The target is N-acetylglutamate synthase: MLQYDGKTFIPQSNSSNGEVSEGTIFQYRQDGNILTGTYQGGSIVSGVLVGTVKEDGTLHFRYHHVGKDGSMRSGSCHSTPKQLDNGKIQLLERWKWMDGDQSEGESVIVEQ

The starting nanobody, numbered sequentially along its chain: EVQLQESGGGLVQAGGSLRLSCAASGRTISNLNSGWFRQAPGKEREFVAEIKGNDGSTYYADSVKGRFTISRDNAKNTVYLQMNSLKPEDTAVYYCAAGYPTWGIYDYWGQGTQVTVSS

Structure prediction before any mutation:
Amino acid sequence: MLQYDGKTFIPQSNSSNGEVSEGTIFQYRQDGNILTGTYQGGSIVSGVLVGTVKEDGTLHFRYHHVGKDGSMRSGSCHSTPKQLDNGKIQLLERWKWMDGDQSEGESVIVEQ
Amino acid sequence: EVQLQESGGGLVQAGGSLRLSCAASGRTISNLNSGWFRQAPGKEREFVAEIKGNDGSTYYADSVKGRFTISRDNAKNTVYLQMNSLKPEDTAVYYCAAGYPTWGIYDYWGQGTQVTVSS
């Protein structure tokens, strides 16, 4: 059964290259069906997220952060888990900004 | 530190083509995601195209699909944007970006190159 409490995630390209992480690091906590987390690194000074963990392990959350340029951005994300052969979790993220141009996209993060 | 420098911008007639280059220095960018963004006067910067570092897969904004192609030459540490069938609404400053983006936010940016499409 998938649990996210105490897990750290990094961008998939970092994990596949074997290099020291230069991008954003995500630190997740979970209490029941409630997901919280922080993220920082790369262009992000400090970020927080809060949301829910669904029965199938899917994550639905809102995020907010301060960037190195002083900007503040907010968005939403739905993450679909996949358990890798080594037992680690891979998350396919579908994100959307709630401010600015309200762009959307996809990304992948992997448990460290 | 990564430094990115765009080139290849200019004035072109509608229906024409232009190829932008983004030369990187300071480190190899072949394992980073790379992208192109654009900003027209009075508008917010918008996503144009991305090429992933890990598998080379590409993604495009709907407004440029079928007309623009992103590519990379790892030996030259350079990312390209081939722009075909240009329209006046493609007029903007085009920025190159690279890194491990979070929510589409890249770590390294170029200074931009102007593309102007005349009718």

Every structure and binding outcome here comes from computation, not from experiment.

## Candidate 1: Y100 and Y106

The substitutions are Y100->V/Y106->I, and the predicted hold on the target is looser. In the parent, CDR3 residue Y100 lies against target P11, S13, N14, E22 and G23, while binder Y106 makes a backbone hydrogen bond to target S43. The candidate cannot be placed reliably. Valine may be too small to cover the tyrosine's patch, but either substitution could be responsible. The starting design remains the parent.

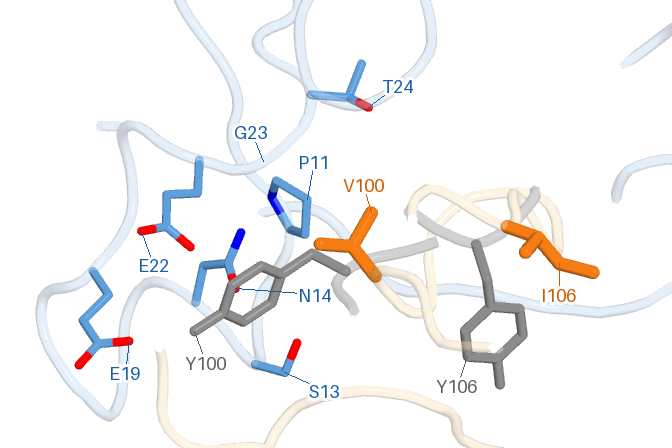
Y100->V/Y106->I, with old side chains in gray, new ones in orange, and target residues including P11, S13 and E22 in blue. These views use one predicted model apiece and draw its polar contacts as dashes; some don't hold up in repeat predictions, and the text doesn't count them.

## Candidate 2: I105 and Y108

With I105->L/Y108->F installed in CDR3, the nanobody is expected to be an inferior binder. The parent's I105 rests on target W97, and its Y108 only grazes target E22. Both substitutions are conservative, moving a branch point and removing a hydroxyl, yet no dependable pose emerges to show which matters. Neither is kept.

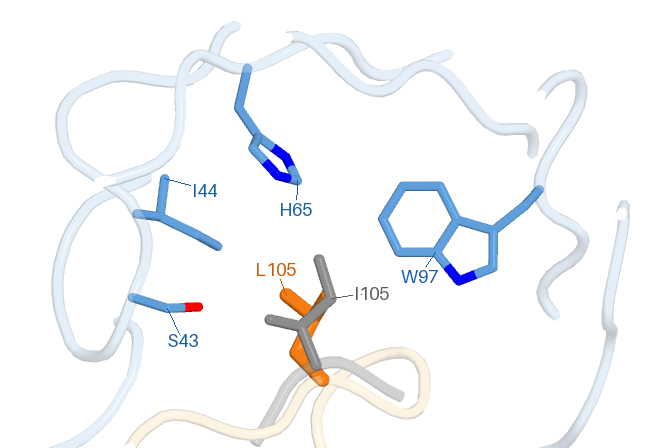
I105->L beside target S43, I44, H65 and W97.

## Candidate 3: Y100 and Y106

Under Y100->F/Y106->D, modelled binding is worse. Phenylalanine keeps the ring that meets target P11 and E22 but lacks the hydroxyl, while aspartate puts a charge beside the backbone bond to target S43. The new pose is uncertain, so the effects cannot be separated, and the parent stays.

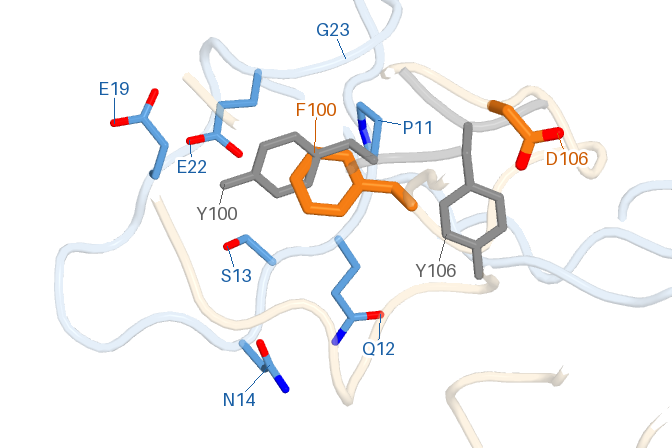
Y100->F/Y106->D with target P11, S13, N14 and E22.

## Candidate 4: P101

The substitution is P101->G, and the computed grip is tighter. This CDR3 proline has no stable target contact, and glycine merely brushes target S107. The neighbours adjust, however: binder I105 gains packing against target I44, binder T102 gives it up, and binder Y100 leaves target N14. Removing proline's backbone constraint plausibly lets the loop settle more comfortably. This candidate becomes the parent.

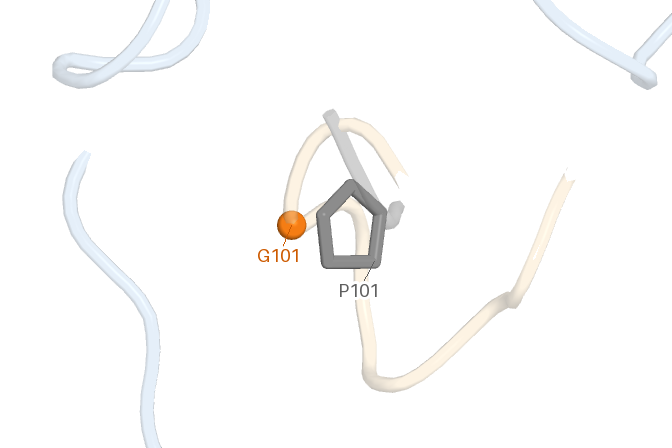
P101->G, with no target residue near enough to be drawn.

## Candidate 5: Y100 and G104

With Y100->D/G104->P, the nanobody is predicted to be a far inferior binder. The parent's Y100 now hydrogen-bonds to target E22 and, through its backbone, to target S13, while its G104 skims target W95. No convincing pose is found for the candidate. Aspartate may repel target E22, and proline may distort the loop. Both are dropped.

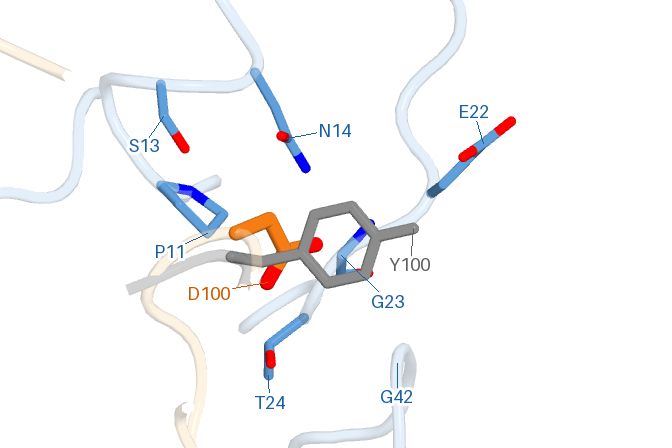
Y100->D laid onto the parent's pose, near target S13, E22, G23 and G42.

## Candidate 6: Y59 and W103

Under Y59->R/W103->R, predicted binding is better. In the parent, CDR3 residue W103 sits among target F26, Y39, F61, Y63, W95 and W97 and hydrogen-bonds to target E93. Arginine retains much of that aromatic packing, forms a salt bridge with target E93 and hydrogen-bonds to target Y28. Its backbone bonds to target S107 in place of W97. A flat, positive guanidinium group seems well suited to an aromatic pocket containing an acid.

In CDR2, Y59 has no lasting contact, whereas R59 lies against target W95 and bonds to the backbone of target E104. The pose also shifts, bringing framework F47 onto target D101 and S103 and taking binder T102 off target T24. Neither arginine can be credited alone, and both pass into the new parent.

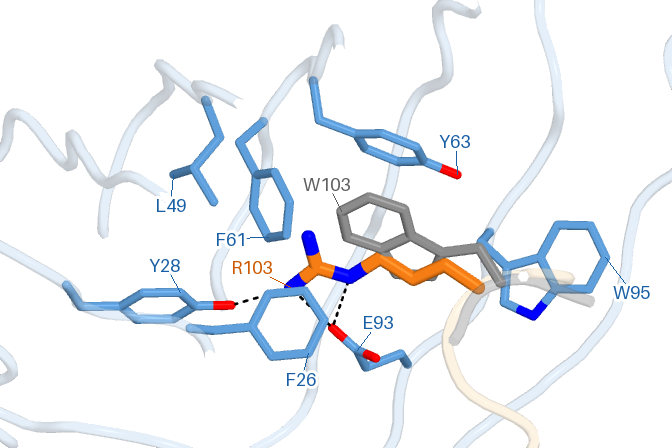
W103->R among target F26, Y28, F61, Y63, E93 and W95.

## Candidate 7: N31 and R59

The substitutions are N31->H/R59->L, and the modelled hold is looser. CDR1 position 31 stays at the fringe of target S13 with either residue. Leucine at binder position 59 loses both the packing against target W95 and the bond to target E104, and binder F47 and I105 lose some packing too. Arginine's reach and hydrogen-bond donors are the likelier loss. The parent is retained.

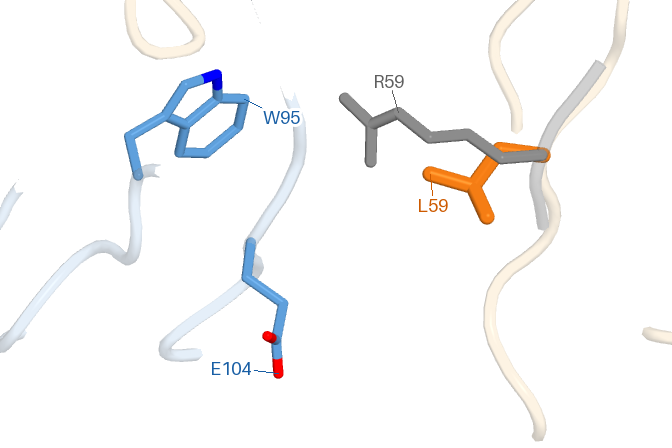
R59->L beside target W95 and E104.

## Candidate 8: D107

With D107->Y in CDR3, the expected result is a far inferior binder. The aspartate hydrogen-bonds to both the backbone and the side chain of target S43, while the tyrosine variant has no trustworthy pose. A bulky ring probably cannot reproduce the compact carboxylate's grip on that loop. Binder D107 stays.

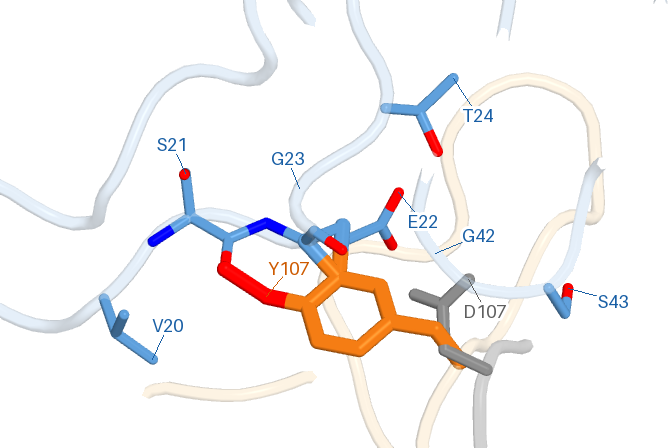
D107->Y near target E22, T24, G42 and S43.

## Candidate 9: Y100 and R103

Under Y100->H/R103->P, computed binding is far worse. The parent's Y100 bonds to target E22, and its R103 fills the aromatic pocket and pairs with target E93. Proline offers no reach, charge or backbone NH, and histidine is shorter than tyrosine. Both could hurt, although the candidate's placement is too uncertain to tell. Neither is carried forward.

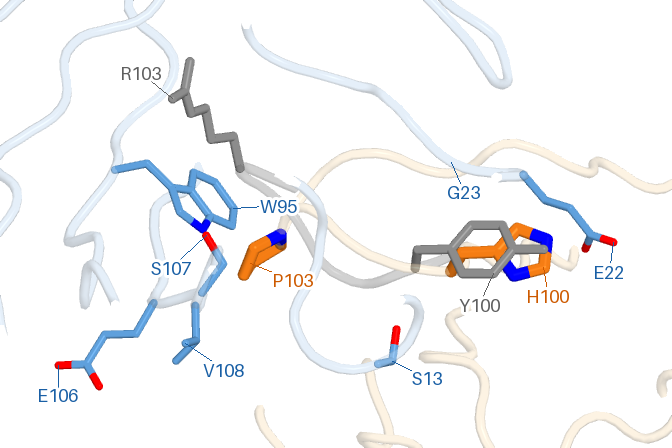
Y100->H/R103->P laid onto the parent's pose, with target S13, E22, W95 and S107.

## Candidate 10: K52 and R59

The CDR2 substitutions are K52->I/R59->Y, and the predicted hold is much looser. Binder K52 donates a hydrogen bond to the backbone of target E106, which isoleucine hardly reaches. Tyrosine rests against target E104 and G105 but loses arginine's backbone bond and its contact with target W95. Binder F47 also loses its bond to target D101, and binder D55 ends up near the like charge of target E106. This acidic edge appears to prefer long, positive donors, and the parent keeps both.

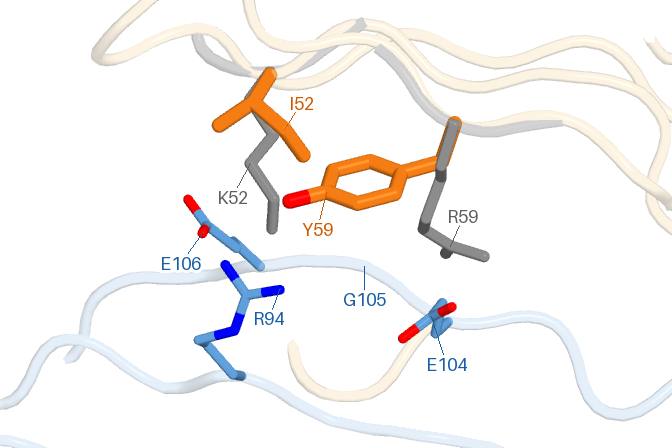
K52->I/R59->Y, with the parent laid onto the new pose, beside target R94, E104, G105 and E106.

## Candidate 11: N31 and G104

With N31->R/G104->R installed, the nanobody is modelled as a much poorer binder. In the parent, N31 lightly touches target S13 and N17, and G104 skims target W95 and W97. The candidate has no reliable pose. Arginine may crowd those tryptophans or disturb a turn that needs glycine, though the CDR1 substitution could contribute. Both are discarded.

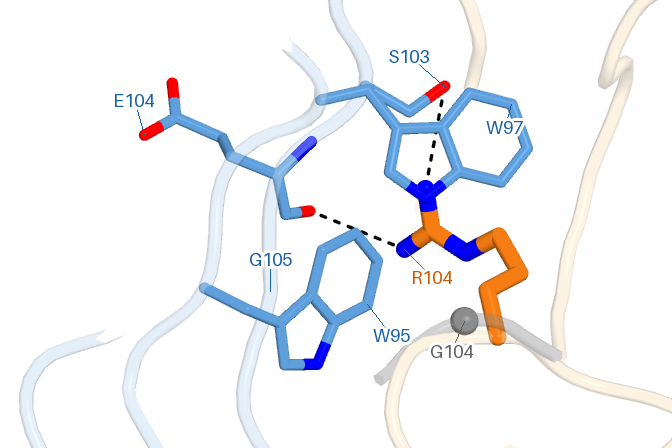
G104->R near target W95, W97 and S103.

## Candidate 12: R27 and Y106

Under R27->N/Y106->A, binding is expected to be far worse. CDR1 residue R27 forms a salt bridge with target E22 that neutral asparagine cannot make. Alanine could in principle keep binder Y106's backbone bond to target S43, but the ring may support the loop's shape. With no credible pose, the cause stays open, and the parent is unchanged.

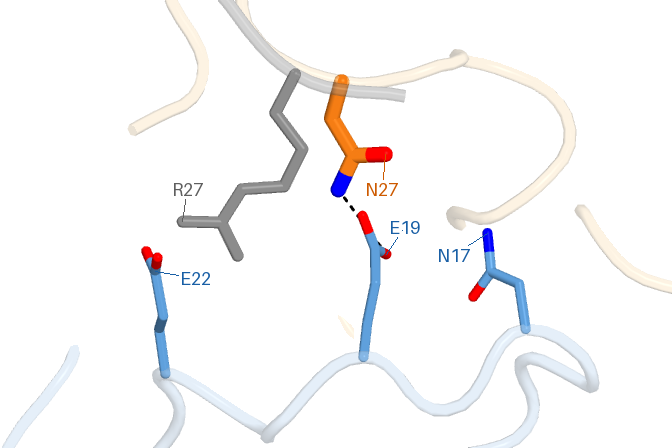
R27->N with target N17, E19 and E22.

## Candidate 13: S34 and T102

The substitutions are S34->M/T102->A, and the computed hold is tighter. CDR1 position 34 makes no stable target contact before or after. In CDR3, threonine lies against target F26 and I109, whereas alanine meets target P11 and F26, and binder I105 loses contact with target H65. A small nonpolar group may suit this hydrophobic spot, or methionine may help from within the nanobody. Both enter the new parent.

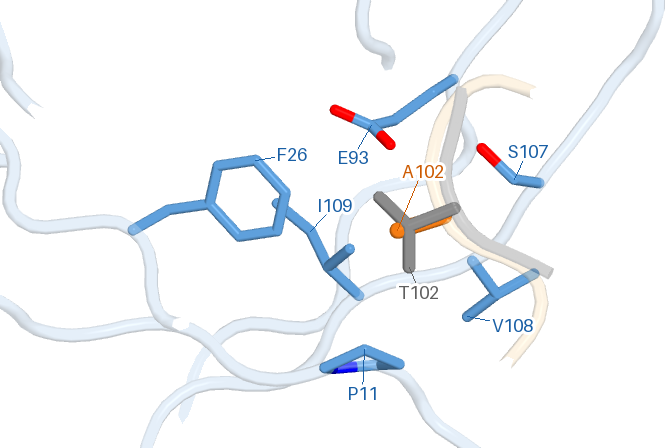
T102->A among target P11, F26 and I109.

## Candidate 14: D107 and Y108

With D107->G/Y108->H, the prediction is a far inferior binder. Glycine gives up the aspartate's hydrogen bonds to target S43, while histidine, like tyrosine, only grazes target E22. Binder I105 regains target H65 without rescuing the design. The lost bonds are a plausible cause, in line with candidate 8, but histidine may share the blame. The parent stands.

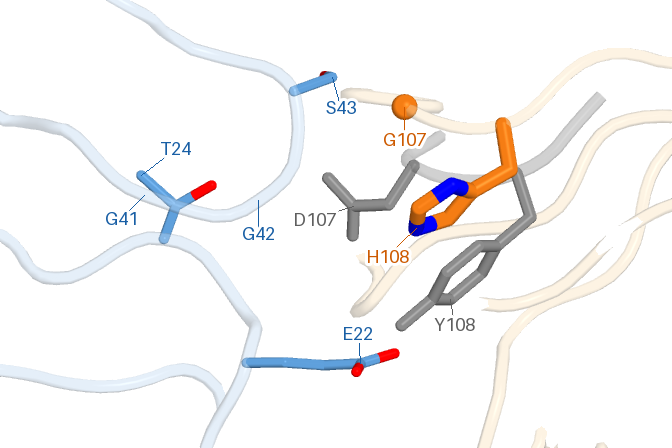
D107->G/Y108->H near target E22, G42 and S43.

## Candidate 15: Y108

Under Y108->R, modelled binding is far worse. This CDR3 tyrosine scarcely reaches target E22, and arginine finds no steady partner despite its complementary charge. The contacts do not explain so large a loss, and the tyrosine stays.

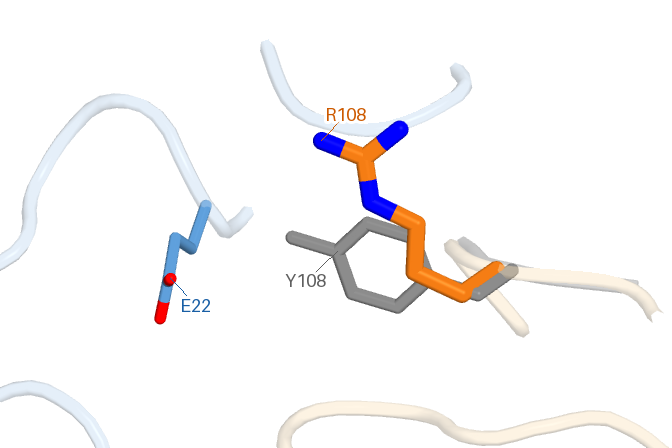
Y108->R beside target E22.

## Candidate 16: G104

The substitution is G104->N, and the predicted grip is much looser. Glycine only brushes target W95 and W97, whereas asparagine packs against W95. Binder R103 gains a backbone bond to target W97, but binder F47 comes off target S103. Taken with the proline and arginine variants, this suggests that the loop needs glycine's size or backbone freedom more than added contact. Asparagine is not kept.

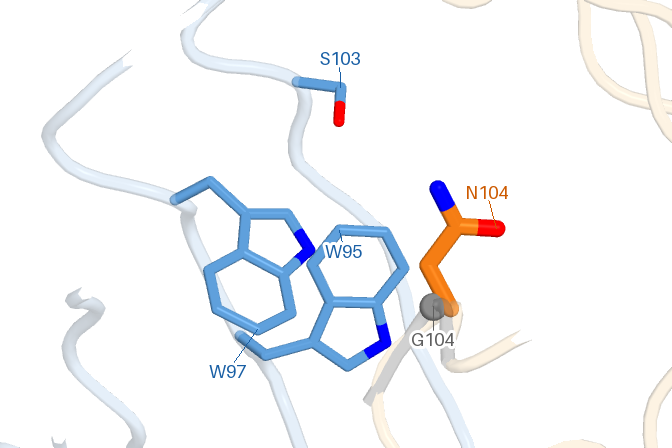
G104->N near target W95, W97 and S103.

## What the predictions favor

Candidate 13 is the best design overall. It carries S34->M/Y59->R/P101->G/T102->A/W103->R, has a confidently modelled interface and is predicted to bind far better than the start.

Its sequence: EVQLQESGGGLVQAGGSLRLSCAASGRTISNLNMGWFRQAPGKEREFVAEIKGNDGSTRYADSVKGRFTISRDNAKNTVYLQMNSLKPEDTAVYYCAAGYGARGIYDYWGQGTQVTVSS

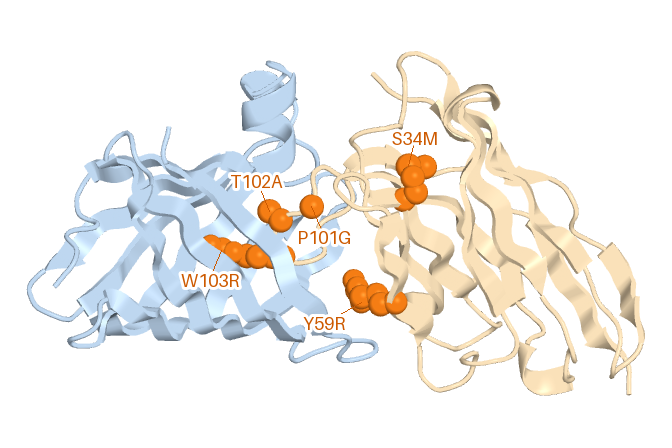
The final complex, with the target in pale blue, the binder in pale orange and side chains that differ from the start as orange spheres.

The predictions favor a CDR3 that places arginine at position 103 in the target's aromatic pocket, paired with target E93. Small residues flank it: glycine at 101, alanine at 102 and glycine at 104. Both glycines are supported by single substitutions, whereas A102 and R103 are tested only alongside other changes. Binder Y100 supplies a ring and hydrogen bonding around target P11 and E22, I105 supplies hydrophobic packing against target I44 and W97, and D107 and the backbone of Y106 hold target S43.

Outside CDR3, the favored design meets acidic stretches with long, positive side chains: binder R27 pairs with target E19 and E22, while binder K52 and R59 bond to the target backbone at E106 and E104. Framework E46 and F47 add contact around target D101.

The predictions argue against replacing binder G104, D107 or Y108, even though G104 and Y108 hardly touch the target. Paired substitutions also caution against changing binder Y100, I105 or Y106, or removing the positive charge at binder positions 27, 52 and 59.